# A minibinder for HpaR, edit by edit

The starting design was a helical minibinder of 92 residues, modelled against HpaR, the homoprotocatechuate degradation operon regulator from Rhodobacterales. All structures and binding effects described here were computed, not measured.

Target sequence: MRLVSTQKSLPMALLKAREAVMERLRPVLSAHGVTEQQWRVLRVLEERGVLDSSTLAGASNLLPPSLTRIMKLMEGRGLISMSRDPQDGRRAQVRITPQGSALIQQAAPEAIAVADEIEAAVGAERLDALLVELDAVSRALGRRERG

Starting design: DEELRRAFFAMMARVERRVREAQRRGKSRAELYRIIYNAQMAFRRRHFPGTPASEFDARTLPFYREYARKHGLGVIERLFDVFFNFTLGRAR

Modelled complex:
Amino acid sequence: MRLVSTQKSLPMALLKAREAVMERLRPVLSAHGVTEQQWRVLRVLEERGVLDSSTLAGASNLLPPSLTRIMKLMEGRGLISMSRDPQDGRRAQVRITPQGSALIQQAAPEAIAVADEIEAAVGAERLDALLVELDAVSRALGRRERG
Amino acid sequence: DEELRRAFFAMMARVERRVREAQRRGKSRAELYRIIYNAQMAFRRRHFPGTPASEFDARTLPFYREYARKHGLGVIERLFDVFFNFTLGRAR
């Protein structure tokens, strides 16, 4: 019995599309000294404000052990700060610092220009439709572990 | 708030002029977006200190939409649409 062709494999198709996008974005992030994961954390915090670490992990699409490691590095660089929640000492409250916000301000215009290039290459309507379908797939599979 | 709306419109008018001039001079897309981004963030710092970006965006997006409807943006409308899609994460 044969496995499904790699061109019909959903994981392979997603990997190919992601890498095509990241090839354009990664040089911008690297020039500003951040990884994609660090960038996601910074953007989530800038967008939403102070978050506990559990909420931040979900919002940034990071597994909790990965987020813990990344936050340690980012705090060491002064990009975020962490404090203990007085009401729940086990949950860290995470905030972007002025230095982290300045990094976003430095990098964001170039990142937006990359988003512009991607939209021009893919087409605005196709990109919008794709995002809707990817969101639908993510929601459908989020219930998979109900077993 | 009418005073806040007027301030936002004044900022938009300045940004529009600067973007059109930069575009005529052949500045890169990144430089055009830097003009827009910096103006928006300066406005946020001045009028919404300590406010998360999502809250600032929710308060100011209606001002942007009104400005664009009333004044038209012509060839630079796409730059602002891409900017707001990136910052807000909303469908076009």

The binder's helix 2 lay along a target helix, with Tyr33, Arg34 and Tyr37 covering the target's stretch from Gln105 to Asp116. From helix 4, Phe83 and Phe86 met target Ile112, while binder Arg29 and Arg78 formed salt bridges with target Asp116. At a second patch, binder Arg44 and residues 52 to 54 engaged the target from Glu46 to Gly49, where a helix ended.

## Round 1: Arg34 to Phe and Arg44 to Ala

These two substitutions greatly reduced predicted affinity. Both sat in helix 2, where Arg34 had hydrogen bonded to the target backbone at Gln105 and Gln106 and rested on Pro109, and Arg44 had paired with target Glu46. Neither new side chain could supply those polar bonds, and the variant could not be placed reliably. The blame could not be divided from this pair alone.

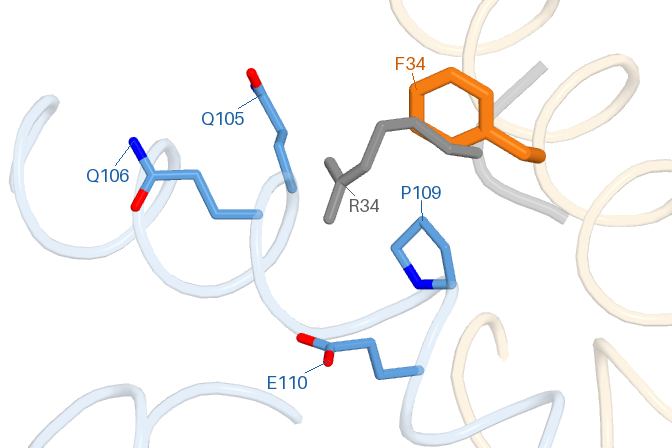
Arg34 to Phe, with the old side chain in gray, the new one in orange, and target Gln105, Gln106, Pro109 and Glu110 in blue. The close-ups each come from a single predicted structure, whose polar contacts are dashed; the text counts only contacts that most of the models share.

## Round 2: Arg92 to Glu

When Arg92 was changed to Glu, predicted binding stayed put. This last residue of the binder's tail had no lasting partner, and glutamate only grazed target Leu25 and Arg43, so reversing the charge probably disturbed little. The edit was not kept.

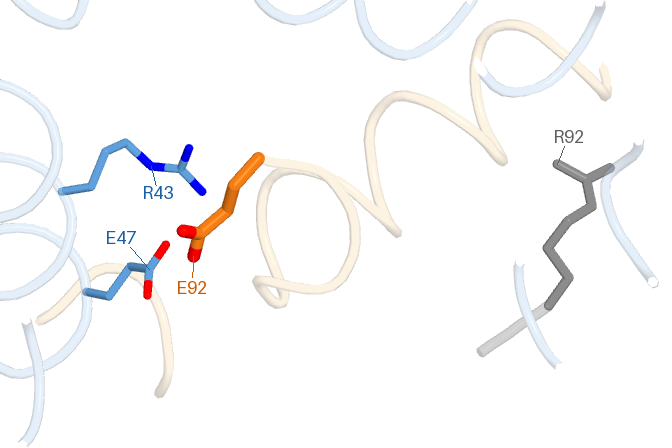
Arg92 to Glu near target Arg43 and Glu47, with the old binder overlaid on the new pose.

## Round 3: Tyr33 to Asp and Arg92 to Glu

The computed outcome of this pair was a large loss, and no dependable pose emerged. Tyr33 had lain across target Pro109, Ile112, Ala113 and Asp116, hydrogen bonding to the last. Since Glu92 alone had been neutral, Asp33 was the likely cause: it removed a broad ring and brought negative charge toward an acidic target residue.

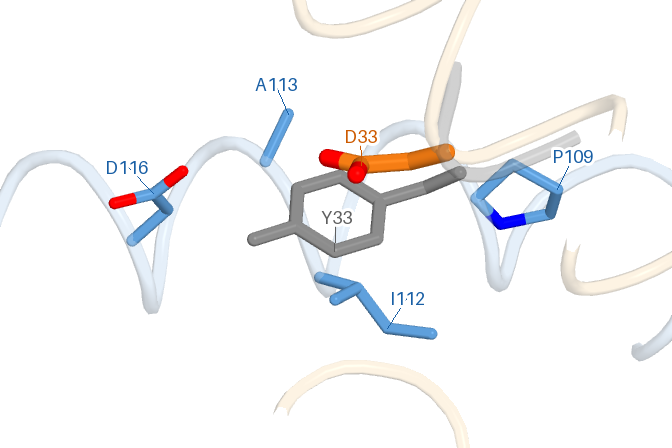
Tyr33 to Asp, overlaid on the earlier pose, with target Pro109, Ile112, Ala113 and Asp116.

## Round 4: Arg44 to Asn

The Arg44 to Asn substitution was neutral for predicted affinity and was set aside. The shorter, uncharged side chain gave up the salt bridge to target Glu46, and binder Asn38 lost its hydrogen bond to target Gln105. Both seemed dispensable here, perhaps because water competes well for such polar groups.

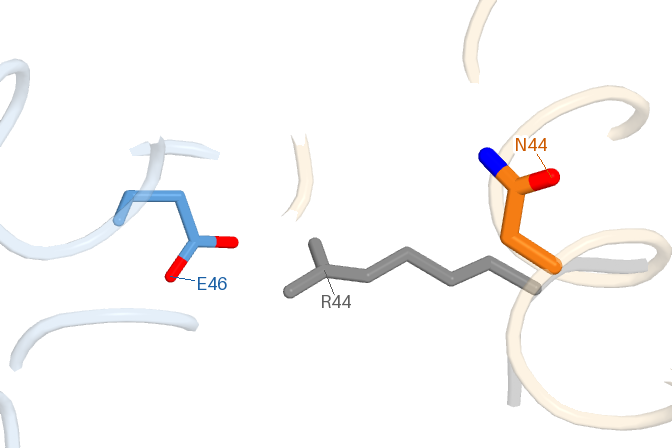
Arg44 to Asn beside target Glu46.

## Round 5: Arg44 to His

With histidine replacing Arg44, modelled binding held level, and the working design stayed as it was. The same two bonds disappeared, as did the packing of binder Ser54 against target Glu47. This tolerance suggested that Phe34 had been the more damaging edit in round 1, though it was never tried alone.

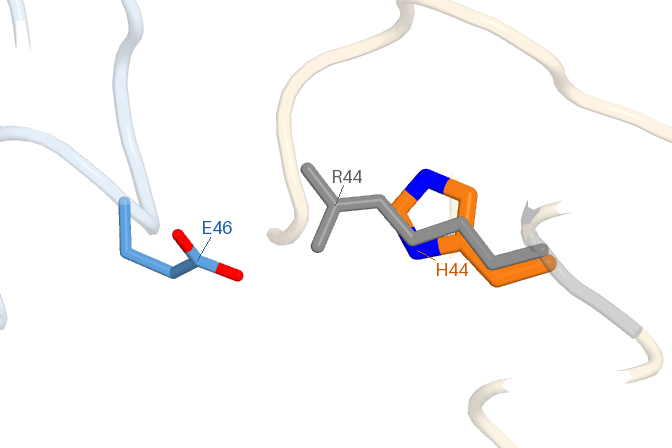
Arg44 to His beside target Glu46.

## Round 6: Ala53 to Tyr

The outcome of Ala53 to Tyr was a loss in predicted engagement. This helix 3 residue kept its packing and its backbone hydrogen bond with target Glu46, but neighbouring Ser54 no longer nestled against target Glu47. The ring found no new partner and may have crowded a spot where the two backbones came close.

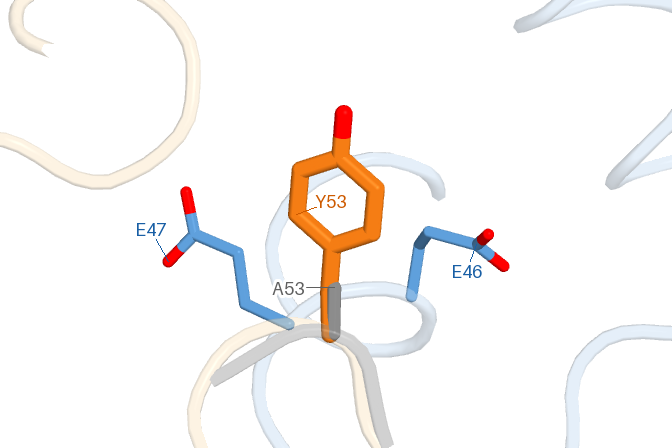
Ala53 to Tyr with target Glu46 and Glu47.

## Round 7: Phe86 to Ser and Arg92 to Leu

Together these substitutions sharply reduced computed affinity. Phe86 had sat among target Arg43, Ala111 and Ile112, with a backbone hydrogen bond to Arg43, whereas serine merely brushed target Glu119. Leu92 picked up packing on target Leu25 and Ala115 and backbone hydrogen bonds to Trp39 and Arg43. Plausibly, those gains could not repay the loss of a ring bridging two target helices.

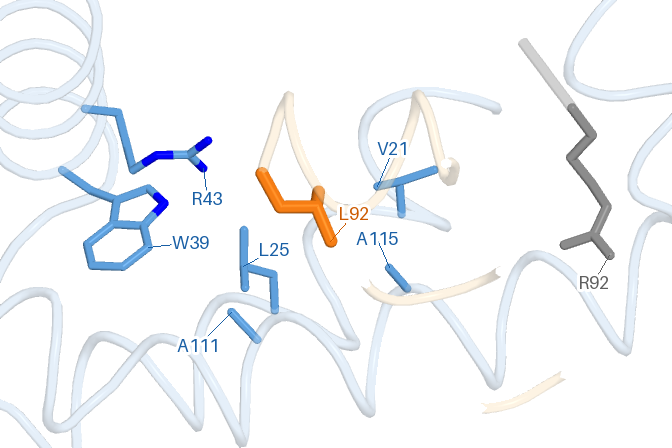
Arg92 to Leu near target Leu25, Trp39, Arg43 and Ala115, with the old binder overlaid on the new pose.

## Round 8: Met41 to Tyr

When Met41 became Tyr, predicted binding went up. Methionine had made no persistent contact from helix 2, but tyrosine hydrogen bonded to target Ser101 and leaned on Gln105. A rigid ring with a polar tip apparently suited this polar stretch of helix. Tyr41 entered the working design.

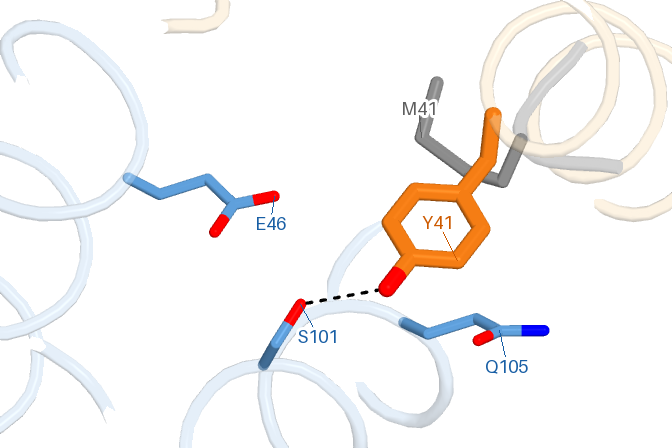
Met41 to Tyr with target Glu46, Ser101 and Gln105.

## Round 9: Leu79 to Arg

The modelled outcome of Leu79 to Arg was a large loss. Leucine, in helix 4, had only skimmed target Asp116, and arginine scarcely reached target Leu131. However, the pose shifted: binder Val82 left target Asp116 and binder Phe86 left target Arg43, although binder Arg34 gained a salt bridge to target Glu110. A charge here may have upset the seating of helix 4.

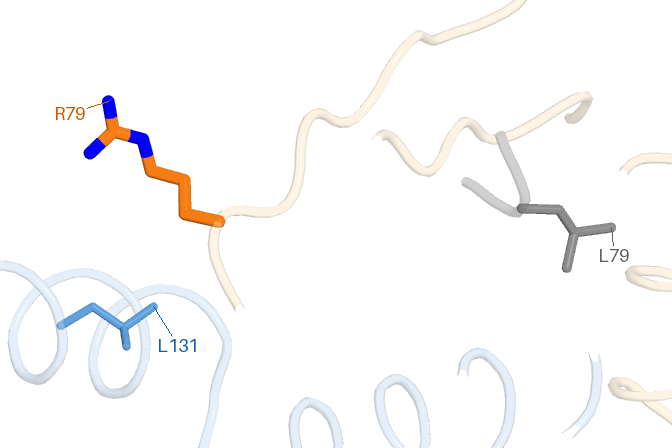
Leu79 to Arg near target Leu131, with the old binder overlaid on the new pose.

## Round 10: Leu79 to Ala

The Leu79 to Ala substitution greatly reduced predicted affinity. Only a faint touch on target Asp116 vanished, so the contacts did not explain the result. Taken with round 9, it suggested that leucine supported the binder's own packing.

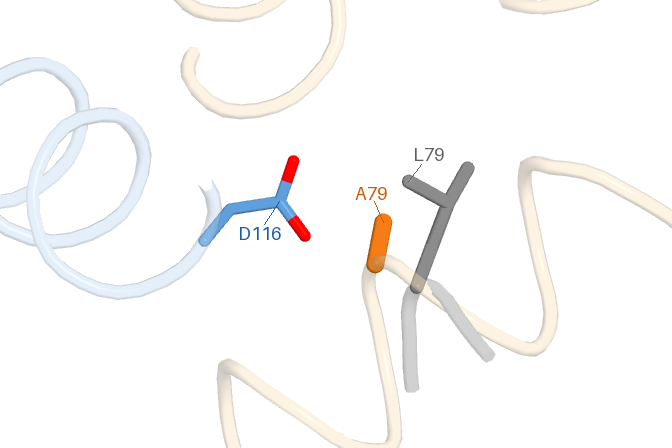
Leu79 to Ala near target Asp116.

## Round 11: Ser54 to Gly

With glycine in place of Ser54, computed binding rose. This helix 3 position kept its backbone hydrogen bond with target Glu47 but shed a second hydrogen bond and its packing there. Those losses did not explain a gain, though glycine may have let the backbones meet with less strain. Gly54 joined Tyr41 in the working design.

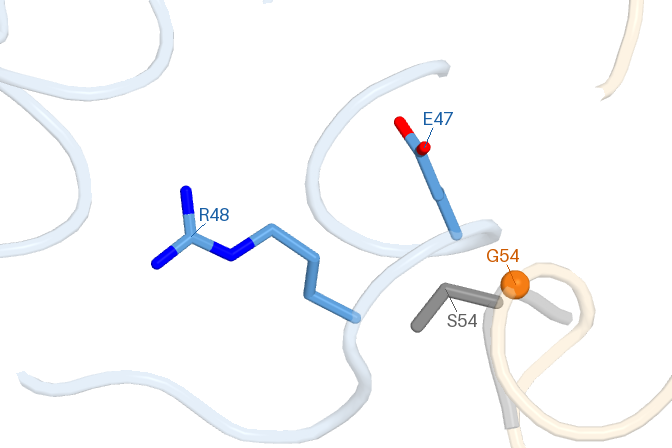
Ser54 to Gly with target Glu47 and Arg48.

## Round 12: Arg34 to Asn and Arg78 to Leu

The result of these edits was a steep loss in predicted engagement. Asn34 lost the arginine's hydrogen bonds to the target backbone at Gln105 and Gln106 and hardly met Pro109. In helix 4, Leu78 gave up a salt bridge and a hydrogen bond to target Asp116. Long, positively charged side chains seemed to matter at one or both sites.

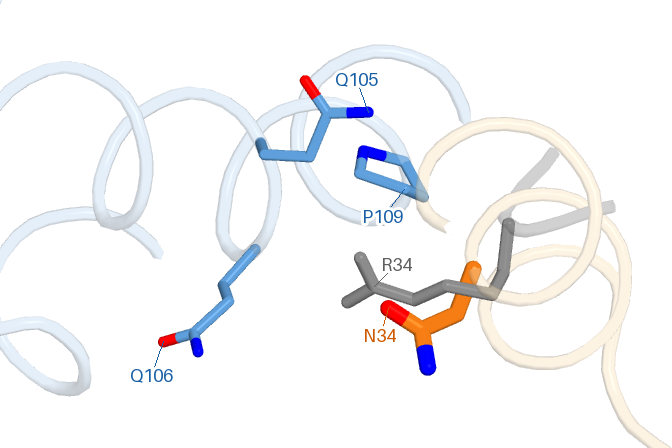
Arg34 to Asn with target Gln105, Gln106 and Pro109.

## Round 13: Gly72 to Asp

The Gly72 to Asp substitution was neutral for modelled affinity. Neither residue engaged the target from this binder loop, which probably left room for the added charge. The edit was not carried forward.

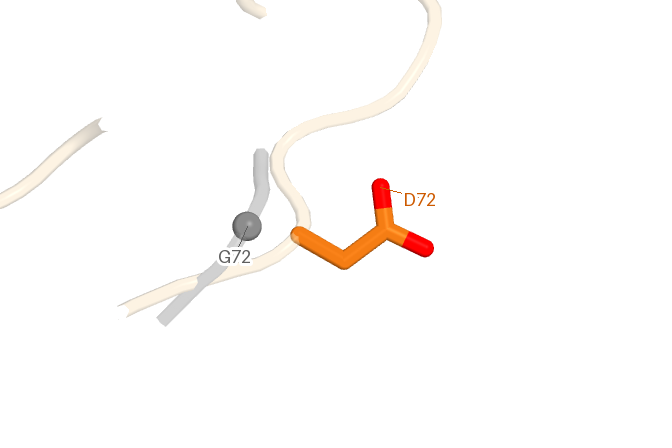
Gly72 to Asp, with no target residue near enough to draw.

## Round 14: Tyr41 to Lys and Gly54 to Asn

When both edits were made, predicted binding went down. Like tyrosine in the working design, Lys41 hydrogen bonded to target Ser101 and Gln105, while Asn54 kept the backbone bond to target Glu47 and added packing. Elsewhere, binder Asn38 regained target Gln105 and binder Val82 lost target Ala115. The contacts gave no clear explanation; lysine's flexibility or asparagine's bulk might have been costly.

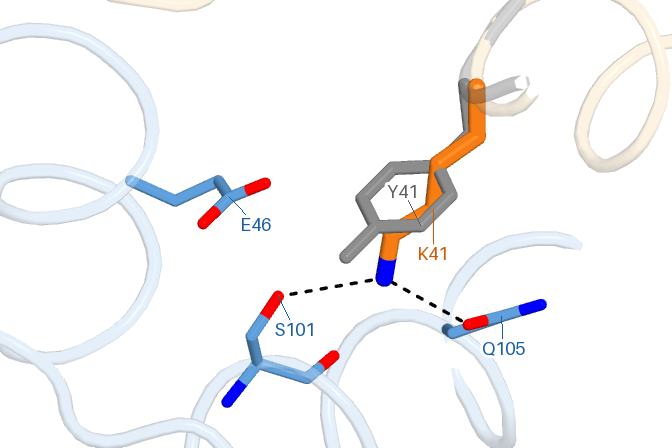
Tyr41 to Lys with target Glu46, Ser101 and Gln105.

## Round 15: Tyr41 to Gly and Arg44 to Phe

The predicted outcome of this pair was a large loss. Gly41 let go of target Ser101 and Gln105, and Phe44 of target Glu46. The earlier tolerance at position 44 pointed tentatively to glycine, which removed the ring and could also have loosened helix 2, but neither edit was isolated.

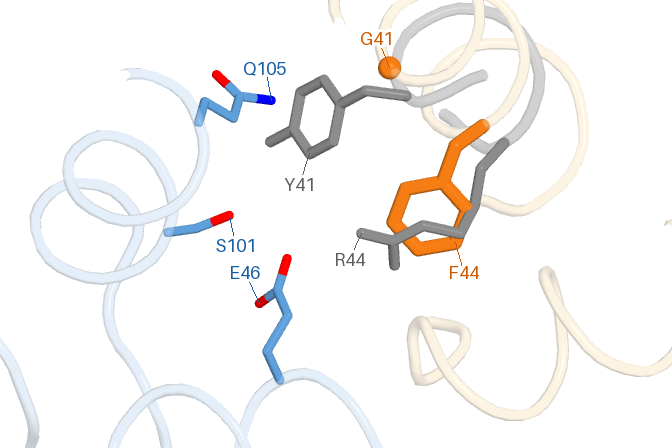
Tyr41 to Gly and Arg44 to Phe with target Glu46, Ser101 and Gln105.

## Round 16: Phe86 to Asp

The Phe86 to Asp substitution severely reduced computed affinity. Aspartate lost target Ala111 and Ile112 and made only glancing contact with Arg43, despite their opposite charges. Binder Val82 also slipped off target Ala115. As round 7 had hinted, this site seemed to call for a large nonpolar group.

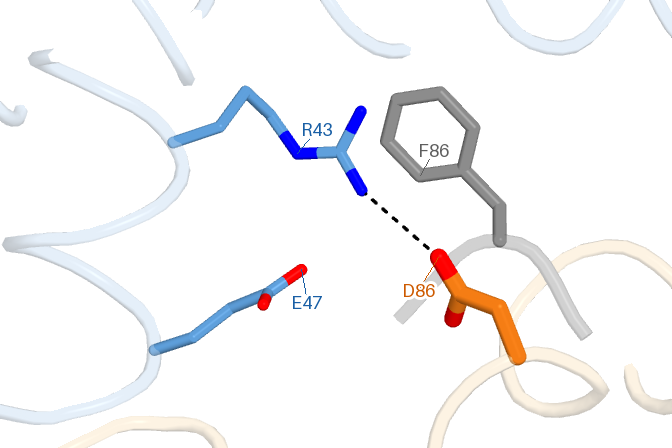
Phe86 to Asp near target Arg43 and Glu47, with the old binder overlaid on the new pose.

## Round 17: Ala53 to Ser and Arg90 to Tyr

With these two edits, predicted binding went up, and both were kept. Ser53 retained the backbone pairing with target Glu46 and added another hydrogen bond to that backbone. In the tail, Arg90 had engaged target Glu119, Leu127, Asp128 and Leu131. Tyr90 instead settled against target Arg40, Arg43, Val44 and Glu47, with backbone hydrogen bonds to Glu47 and Arg48. Binder Ala91 also bonded to target Glu47, and binder Arg78 gained a salt bridge to target Glu119. Either edit, or both, may have helped by reinforcing the second patch.

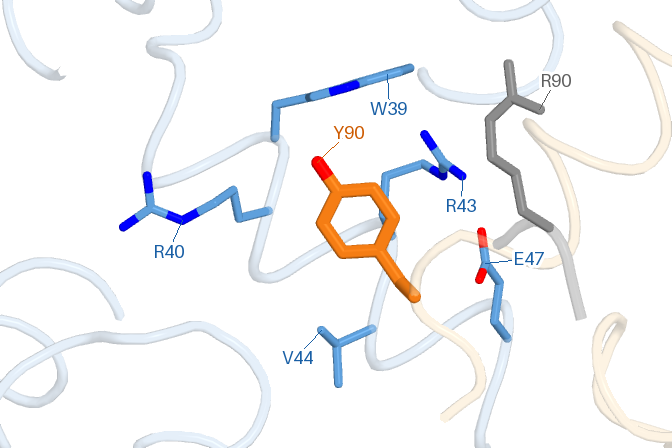
Arg90 to Tyr with target Arg40, Arg43, Val44 and Glu47, the old binder overlaid on the new pose.

## The final design and what the target wanted

The best design carried Tyr41, Ser53, Gly54 and Tyr90. It was predicted to bind far better than the start, with a confidently modelled interface.

Final design: DEELRRAFFAMMARVERRVREAQRRGKSRAELYRIIYNAQYAFRRRHFPGTPSGEFDARTLPFYREYARKHGLGVIERLFDVFFNFTLGYAR

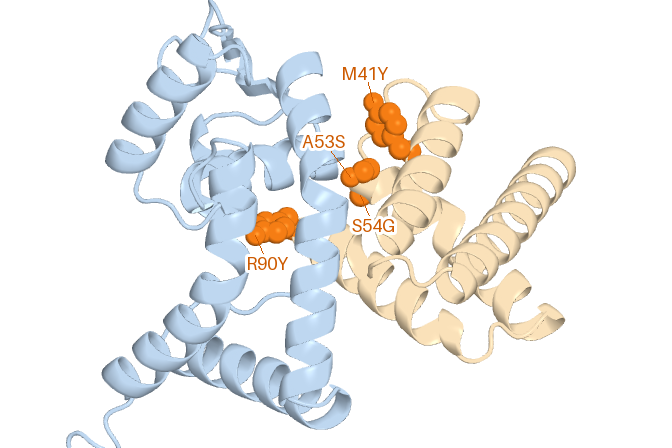
The final complex, with the target in pale blue, the binder in pale orange and the side chains changed from the start as orange spheres.

The predictions favored aromatic binder residues along the target's helices: Tyr33 over Pro109 to Asp116, Phe86 between Arg43 and Ile112, and Tyr41 against Gln105. They also favored keeping binder Arg34 and Arg78 for their polar bonds, although both were edited only in pairs. Near target Glu46 and Glu47, they preferred small residues at binder positions 53 and 54, along with Tyr90, whose benefit was seen only together with Ser53.

The models disfavored small or acidic replacements for the interface rings, a bulky ring at position 53, and shrinking or charging Leu79, however slight its contact. Binder positions 44, 72 and 92 tolerated the single edits tried but offered no predicted gain.